# Replacements in a nanobody against an Lrp/AsnC ligand binding domain

The surface that this binder covers runs along a helix, through a loop and onto a strand of the target, with a second loop alongside. It offers hydrophobic side chains, charged groups and exposed backbone. The target is an Lrp/AsnC ligand binding domain-containing protein from a Candidatus Bathyarchaeota archaeon, and the binder is a nanobody (VHH) of 124 residues.

Target sequence: MQISVYILVEVERGEPWQVASEISRIEGVKTAHAVTGQYDIIVYAELDSLETLKDVIKRIHAIEGVQHTQTAVCLP

Starting design: EVQLVESGGGVVQPGGSLRLSCAASGFTFSDIKMYWYRQAAGIERELIASISHTGRAKYVDSVKGRFTISRDNSENTMYLQMNSLRAEDTGLYYCAALELSSLEDIITGLPKYWGQGTLVTVSS

Predicted starting complex, target first:
Amino acid sequence: MQISVYILVEVERGEPWQVASEISRIEGVKTAHAVTGQYDIIVYAELDSLETLKDVIKRIHAIEGVQHTQTAVCLP
Amino acid sequence: EVQLVESGGGVVQPGGSLRLSCAASGFTFSDIKMYWYRQAAGIERELIASISHTGRAKYVDSVKGRFTISRDNSENTMYLQMNSLRAEDTGLYYCAALELSSLEDIITGLPKYWGQGTLVTVSS
Repeated sequence: MQISVYILVEVERGEPWQVASEISRIEGVKTAHAVTGQYDIIVYAELDSLETLKDVIKRIHAIEGVQHTQTAVCLP
Repeated sequence: EVQLVESGGGVVQPGGSLRLSCAASGFTFSDIKMYWYRQAAGIERELIASISHTGRAKYVDSVKGRFTISRDNSENTMYLQMNSLRAEDTGLYYCAALELSSLEDIITGLPKYWGQGTLVTVSS
């Protein structure tokens, strides 16, 4: 079963582009864009399971500058 | 059973220092992003500092340069060194742990486990 998600990422002010670049390299991430608005990066990922989603979120939080994430799971 | 127990709060004069501790048990501490929050009377809890499982620290602007978050994975303990304290730093200080064990935790990205808090009062 494939899970499609959008992950909204807040970063420290300054350099969302580098964080987005690092996120884009995570397995399962299809896009990671620096954006305007309340959040700094929108991530789209296609993943095998909730366990894989947990691993992706853990990897995002390990990146320097990441403050908070919120995840929307796509409904069919 | 997961427990987070804060200690080290007290009364201090402006310009003073305190060191808070958060002793953790019941989970694999070295894998978990940890947080310090504070709550002043009549205000919602606010995040003030976080530290990733690899030790990378982040601070809100109001405490940057004055507070230092750290962790000792061998003692399952997180610390907050608070220097140059101000009256607006008065509040209840909570440690919190991000554990992504349920879908709700993953969706919200909010800490799952919380301590009971330790009181810091900065007054002259």

All structures and binding effects described here are computed, and none is measured. Residues are numbered sequentially along each chain, not by an antibody scheme, and CDR1, CDR2 and CDR3 are the nanobody's variable loops. Each variant is made from and compared with the current lead, the best design so far.

## I107L

Does I107L weaken binding?

Result: Yes, it is predicted to. Binder Ile107, in CDR3, forms a backbone-to-backbone hydrogen bond with Thr71 on the target strand. With leucine here, the binder cannot be placed reliably on the target, so there are no new contacts to compare. Leucine offers the same backbone groups, which leaves the loss unexplained. The starting design remains the lead.

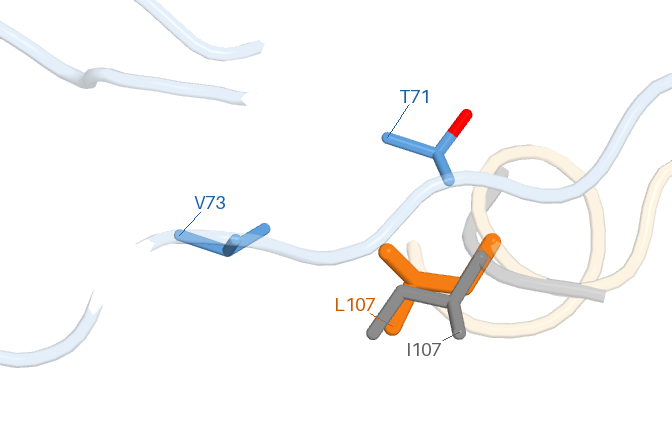
I107L beside target Thr71 and Val73, with the old side chain in gray, the new one in orange and target residues in blue. Throughout, dashed lines are the polar contacts of just the one model drawn; the text goes by what most predictions agree on, which may be fewer bonds.

## R56I

Which bin does R56I belong in: stronger binder, weaker binder or no change?

Result: No change is predicted. Binder Arg56, in CDR2, rests against Glu64 in the target loop, and isoleucine does the same. The contact survives without a positive charge, suggesting that a nonpolar side chain can serve about as well here. The lead keeps Arg56.

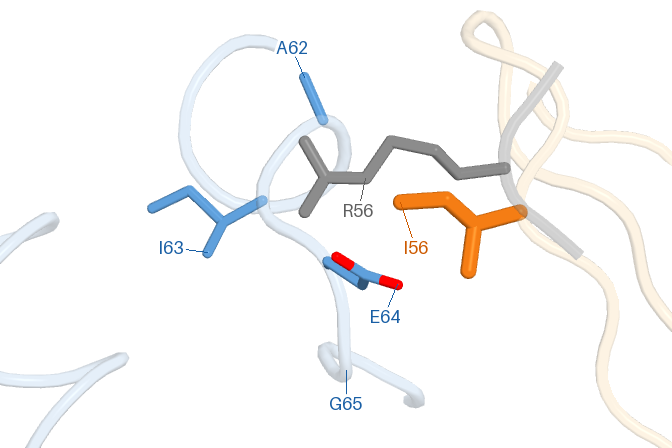
R56I with target Ala62, Ile63, Glu64 and Gly65.

## L98T

What consequence does L98T have for binding to the target?

Result: Predicted binding becomes weaker. Binder Leu98, in CDR3, lies against His61 of the target helix. Threonine is shorter and more polar, so it may cover that ring less well, but the variant gives no dependable structure in which to check this. Leu98 stays.

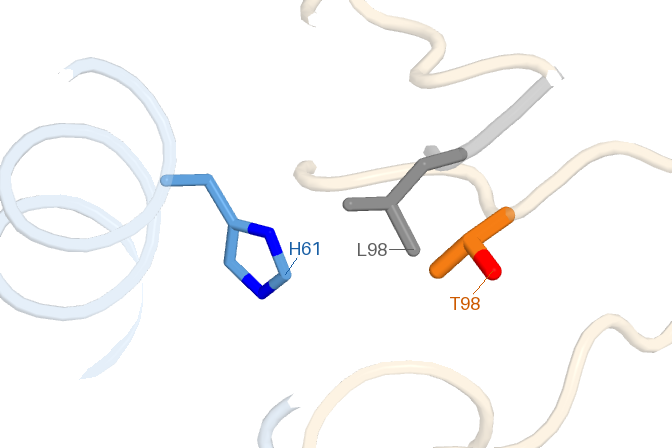
L98T next to target His61.

## I107Y

What does I107Y do to affinity for the target?

Result: It leaves computed affinity about unchanged. Binder Tyr107 keeps the backbone hydrogen bond with target Thr71 and also reaches target Val73. Elsewhere, binder Lys33 gains a hydrogen bond to the backbone of target Gln67, while binder His53 bonds to the backbone of target Lys58 and meets target His61.

However, binder Leu98 loses contact with target His61, and binder Leu100 with target Lys54 and Ile57. The gains and losses may cancel. The replacement is not carried forward.

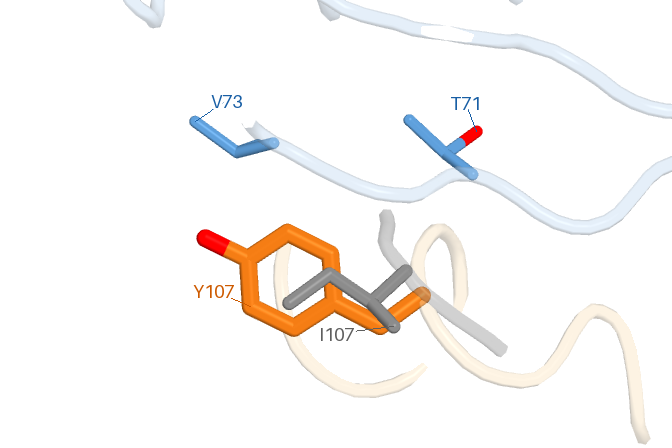
I107Y with target Thr71 and Val73.

## I107T

Can I order I107T without worrying about losing binding?

Result: Yes, as far as the prediction goes, binding should hold steady. Binder Thr107 preserves the backbone hydrogen bond with target Thr71, and its neighbor Ile106 gains contact with target Ile57. A bond between backbones needs no particular side chain, which may be why a small polar residue is tolerated. The current lead is unchanged.

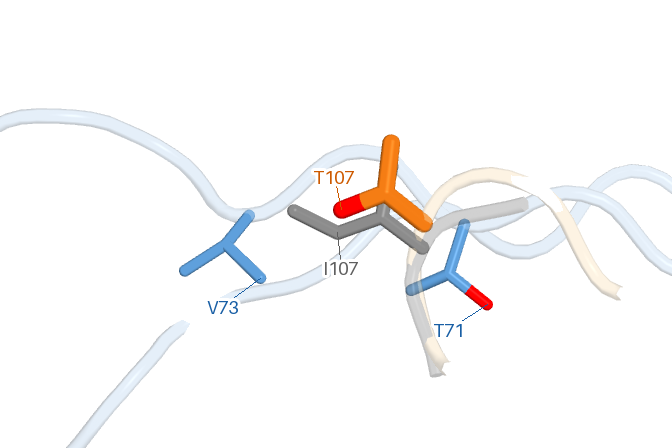
I107T near target Thr71 and Val73.

## I107V

In deciding which designs to keep, should we expect I107V to bind worse than the current lead?

Result: No, it is expected to bind about the same. Valine is one carbon smaller than isoleucine and retains the backbone hydrogen bond with target Thr71. Isoleucine, valine and threonine all branch at the beta carbon, a shape that suits an extended backbone. Tyrosine is tolerated without that branch, however, so branching alone cannot explain the leucine result. Binder Ile107 stays.

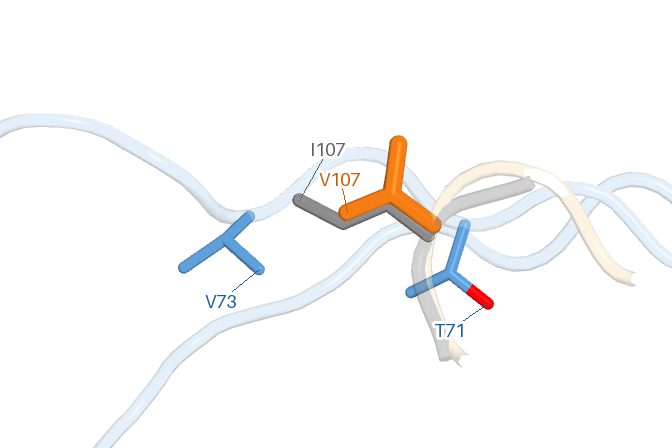
I107V alongside target Thr71 and Val73.

## T54L

Does T54L weaken binding?

Result: No, modelled binding looks unaffected. Binder Thr54, in CDR2, only grazes Ala62 at the end of the target helix, whereas leucine makes fuller contact. A nonpolar side chain suits alanine's methyl group, yet the added contact brings no clear benefit. The lead retains Thr54.

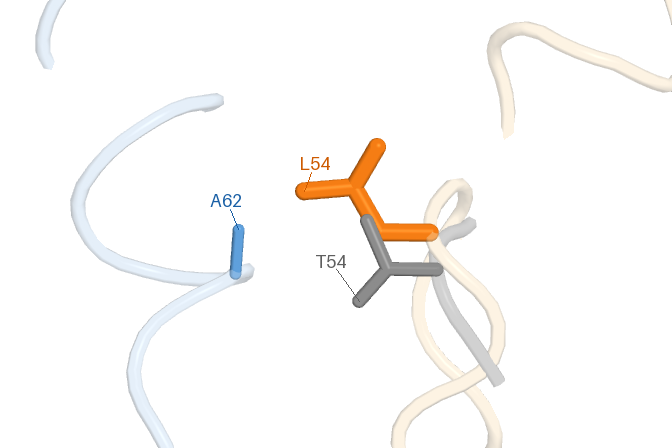
T54L beside target Ala62.

## H53N

Is H53N a stronger binder, a weaker binder or no change?

Result: A weaker binder, by prediction. Binder His53, in CDR2, leans on Lys58 of the target helix. Asparagine can still form hydrogen bonds but has no ring to lay against the lysine's carbon chain. That explanation is tentative, because the variant's position on the target is uncertain. His53 is kept.

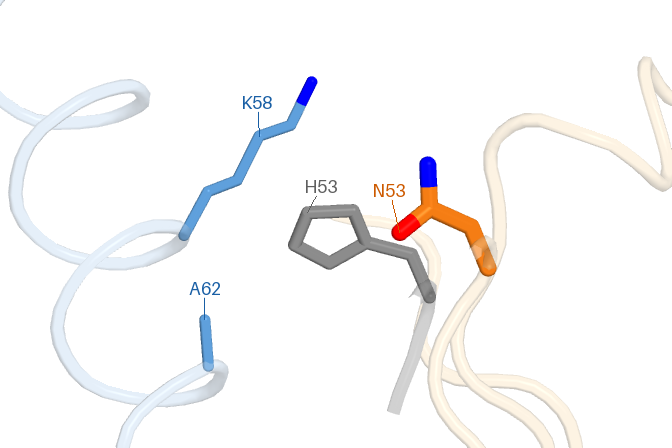
H53N with target Lys58 and Ala62.

## R56D

What consequence does R56D have for binding?

Result: Essentially none is predicted. Binder Arg56 contacts target Glu64, while the shorter aspartate gives this up and merely brushes target Ala62. Reversing the charge near a glutamate might seem costly, so the level outcome suggests that arginine contributes little in this design. The replacement is set aside.

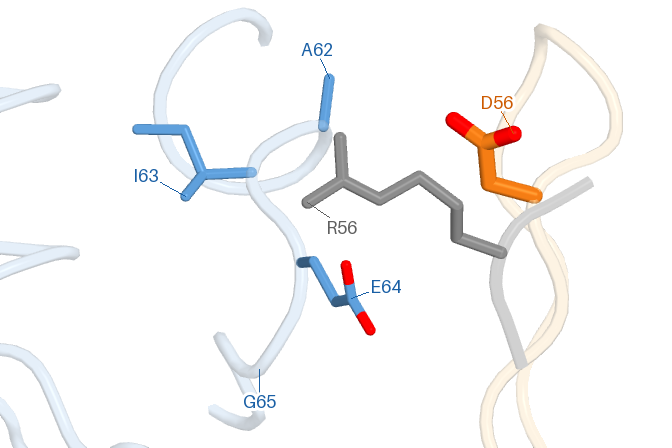
R56D near target Ala62, Ile63, Glu64 and Gly65.

## K58L

What does K58L in the binder do to affinity for the target?

Result: It raises predicted affinity. Binder Lys58, in CDR2, touches target Glu12 and Gln67. Leucine keeps those contacts and adds target Gly65 and Val66, where the loop runs into the strand. Binder Ile106 also gains contact with target Ile57.

A compact hydrophobic side chain probably fits this patch more closely than a flexible lysine, and it has no charge to pull out of water. K58L is carried forward in the new lead.

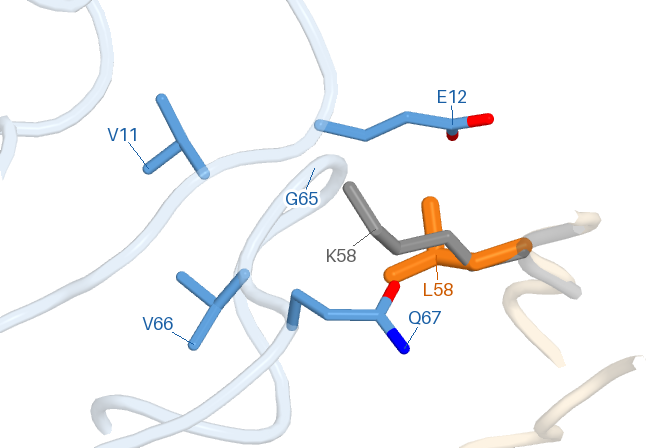
Binder K58L among target Val11, Glu12, Gly65, Val66 and Gln67.

## R56W

Can I order R56W without worrying about losing binding?

Result: Yes, binding is expected to improve. In the current lead, binder Arg56 both rests on target Glu64 and forms a salt bridge with it. Tryptophan loses the salt bridge but keeps the packing, and binder Lys33 gains a hydrogen bond to the backbone of target Gln67.

The broad, rigid indole ring may cover the loop better. Isoleucine made no difference in the starting design, so hydrophobicity alone seems insufficient. The lead now carries R56W/K58L.

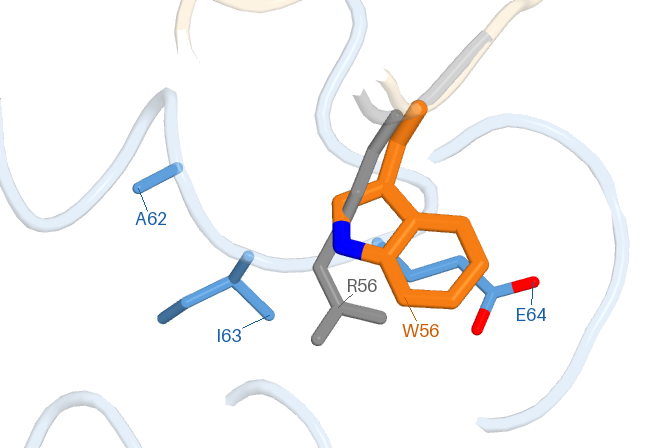
R56W with target Ala62, Ile63 and Glu64.

## H53N on R56W/K58L

As we choose what to keep, should this H53N variant bind worse than the current lead?

Result: Yes, it is predicted to bind worse. Binder His53 now lies against both Lys58 and Ala62 of the target. Asparagine loses the lysine and hardly reaches the alanine. The same replacement has lowered predicted binding in two backgrounds, supporting the idea that the histidine ring provides useful coverage of the helix. His53 stays.

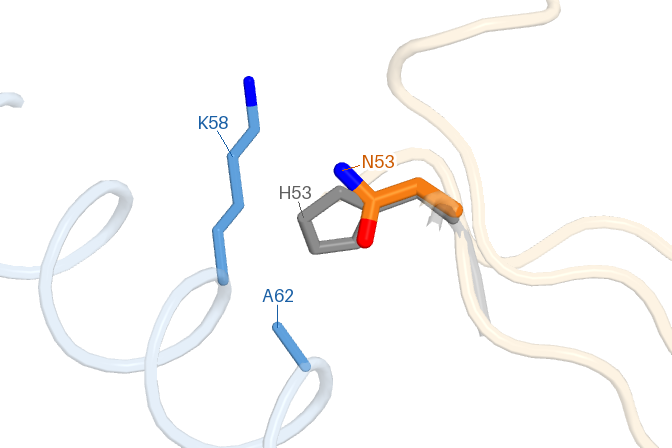
H53N beside target Lys58 and Ala62.

## D31F

Does D31F weaken binding?

Result: Yes, in the prediction it does. Binder Asp31, in CDR1, sits against target Lys58 and forms a salt bridge with it. Phenylalanine cannot pair with that charge and, despite its size, makes only glancing contact. Loss of the charge pair is the likely cause, and the lead keeps Asp31.

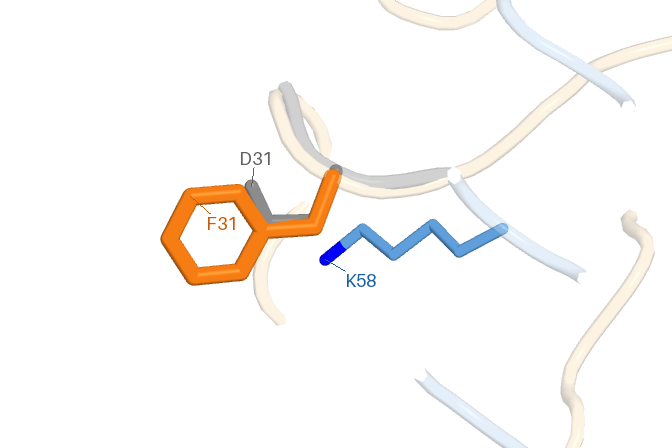
D31F next to target Lys58.

## L103I

Where does L103I fall: stronger binder, weaker binder or no change?

Result: No change in computed binding. Binder Leu103, in CDR3, only skims target Leu50 and Val73, and so does isoleucine. These hydrophobic partners are chemically suitable, but moving the side chain's branch produces no fuller contact. Leu103 remains.

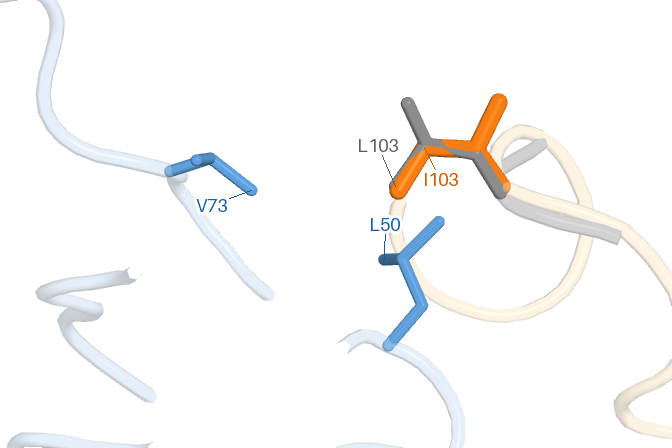
L103I with target Leu50 and Val73.

## T108Q

What consequence does T108Q have for binding to the target?

Result: Predicted binding is about unchanged. Binder Thr108, in CDR3, uses its backbone to hydrogen bond with target His68, and glutamine preserves this bond. Nearby, binder Ile106 gains contact with target Leu50 but loses its backbone hydrogen bond to target Thr71, possibly an even trade. The current lead keeps Thr108.

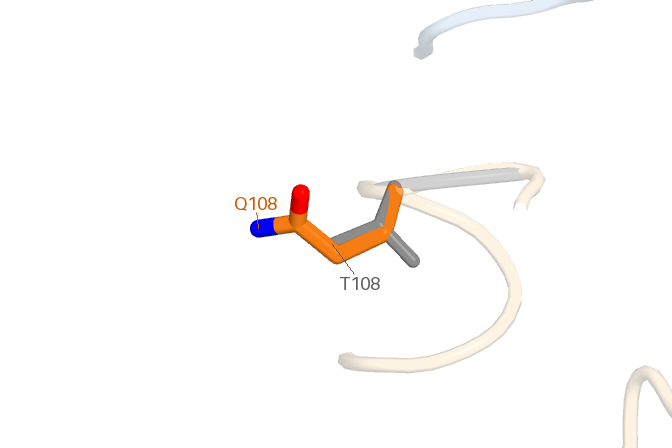
T108Q, with no target residue near enough to be drawn.

## T54V

What does T54V do to affinity for the target?

Result: It raises modelled affinity. In the current lead, binder Thr54 hydrogen bonds to the backbone of target Ala62. Valine has nearly the same shape, with a methyl in place of the hydroxyl, and packs against that alanine instead. Binder Trp56 now bonds to the Ala62 backbone.

The likely advantage is that the alanine gains a nonpolar neighbor while its backbone still has a polar partner. Leucine also reached it, without benefit, but is larger and was tried before Trp56 and Leu58 were in the binder, so either size or background could matter. T54V joins the lead.

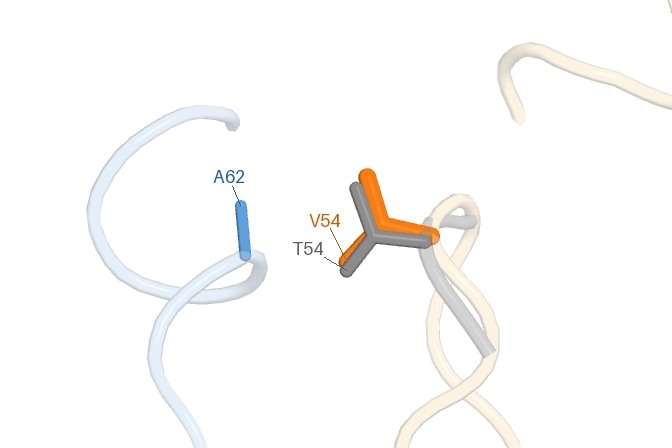
T54V beside target Ala62.

## W56R

Can I order W56R without worrying about losing binding?

Result: No, binding is predicted to drop. Like Trp56, the restored binder Arg56 bonds to the backbone of target Ala62 and lies against target Glu64. It adds a salt bridge to that glutamate, and binder Lys64 forms another with target Glu12, while binder Ser50 loses its hydrogen bond to target Gln67.

Salt bridges exposed to water often contribute little, and these apparently do not compensate for the lost ring and hydrogen bond. Trp56 stays.

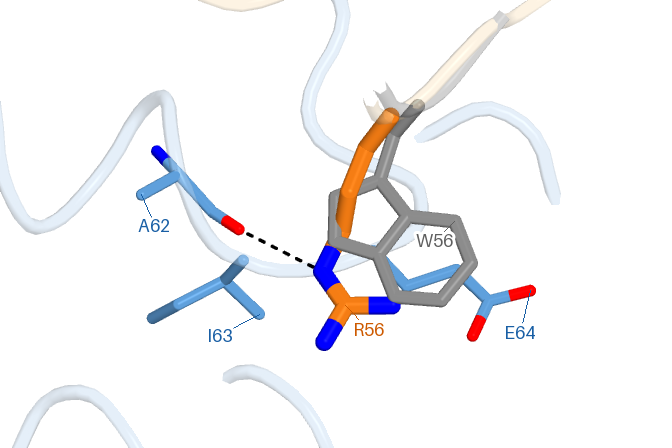
W56R with target Ala62, Ile63 and Glu64.

## K33E

When deciding whether to keep K33E, should we expect it to bind worse than the current lead?

Result: No, its predicted binding is about the same. Binder Lys33, in CDR1, packs against target His61 and hydrogen bonds to it, as well as to the backbones of target Val66 and Gln67. Glutamate keeps only a hydrogen bond to His61. Also lost are the contacts of binder Asp31 and Leu98 packing against target Lys58 and His61, respectively, and the hydrogen bond from binder Ser50 to target Gln67.

In exchange, binder His53 bonds to the backbone of target Lys58 and meets target His61, and binder Leu100 reaches target Lys58. This rearrangement may offset the losses. The lead retains Lys33.

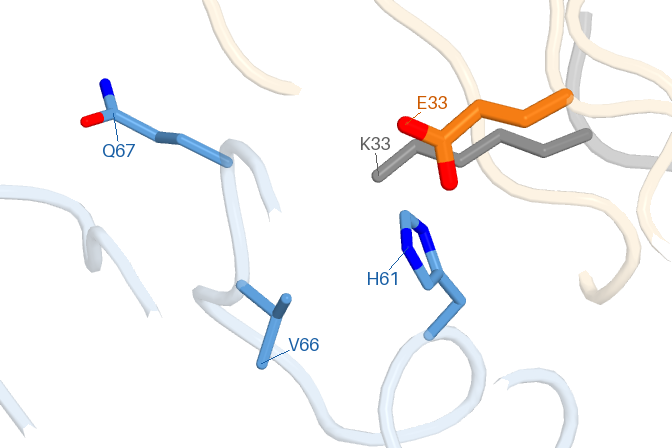
K33E near target His61, Val66 and Gln67.

## T54V/R56W/K58L

The best design overall carries T54V/R56W/K58L, all in CDR2. Its predicted binding is far better than that of the starting design, and its interface is modelled with confidence.

Final design: EVQLVESGGGVVQPGGSLRLSCAASGFTFSDIKMYWYRQAAGIERELIASISHVGWALYVDSVKGRFTISRDNSENTMYLQMNSLRAEDTGLYYCAALELSSLEDIITGLPKYWGQGTLVTVSS

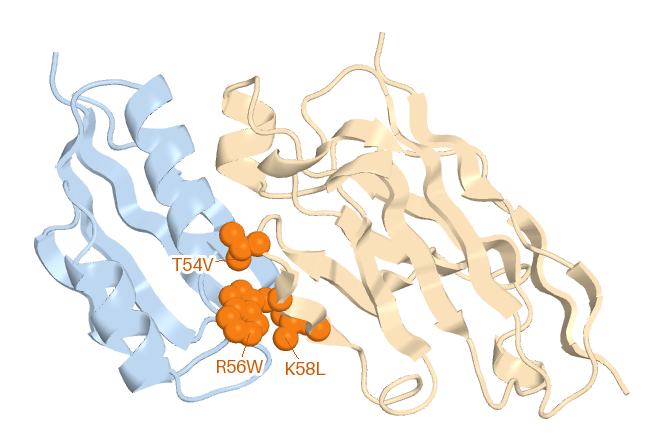
The whole final complex, with the target in pale blue, the binder in pale orange and the side chains of T54V/R56W/K58L as orange spheres.

## What this target wants from a binder

Along the target stretch from Ala62 to Gln67, the predictions favor nonpolar side chains of particular shapes. Binder Val54 sits on target Ala62, binder Trp56 covers target Glu64 while bonding to the Ala62 backbone, and binder Leu58 fits against target Glu12, Gly65 and Gln67. Binder Leu47 and Ser50 also meet Gln67, though neither was varied. At binder positions 56 and 58, packing is preferred to a positive charge, despite the nearby glutamates.

On the helix, the predictions favor keeping binder Asp31 as a charge partner for target Lys58, the ring of binder His53 against target Lys58 and Ala62, and hydrophobic binder Leu98 against target His61. Binder position 33 accepts lysine or glutamate, each hydrogen bonding to His61. Binder Leu100 and Ile106 add hydrophobic contact with the helix but were not varied.

On the strand, binder residues 106 to 108 use their backbone to bond with target Thr71 and His68. Binder position 107 tolerates isoleucine, valine, threonine or tyrosine, and position 108 threonine or glutamine, with no clear predicted gain from switching. The replacements that the predictions advise against are D31F, H53N, L98T, I107L and a return from tryptophan to arginine at binder position 56.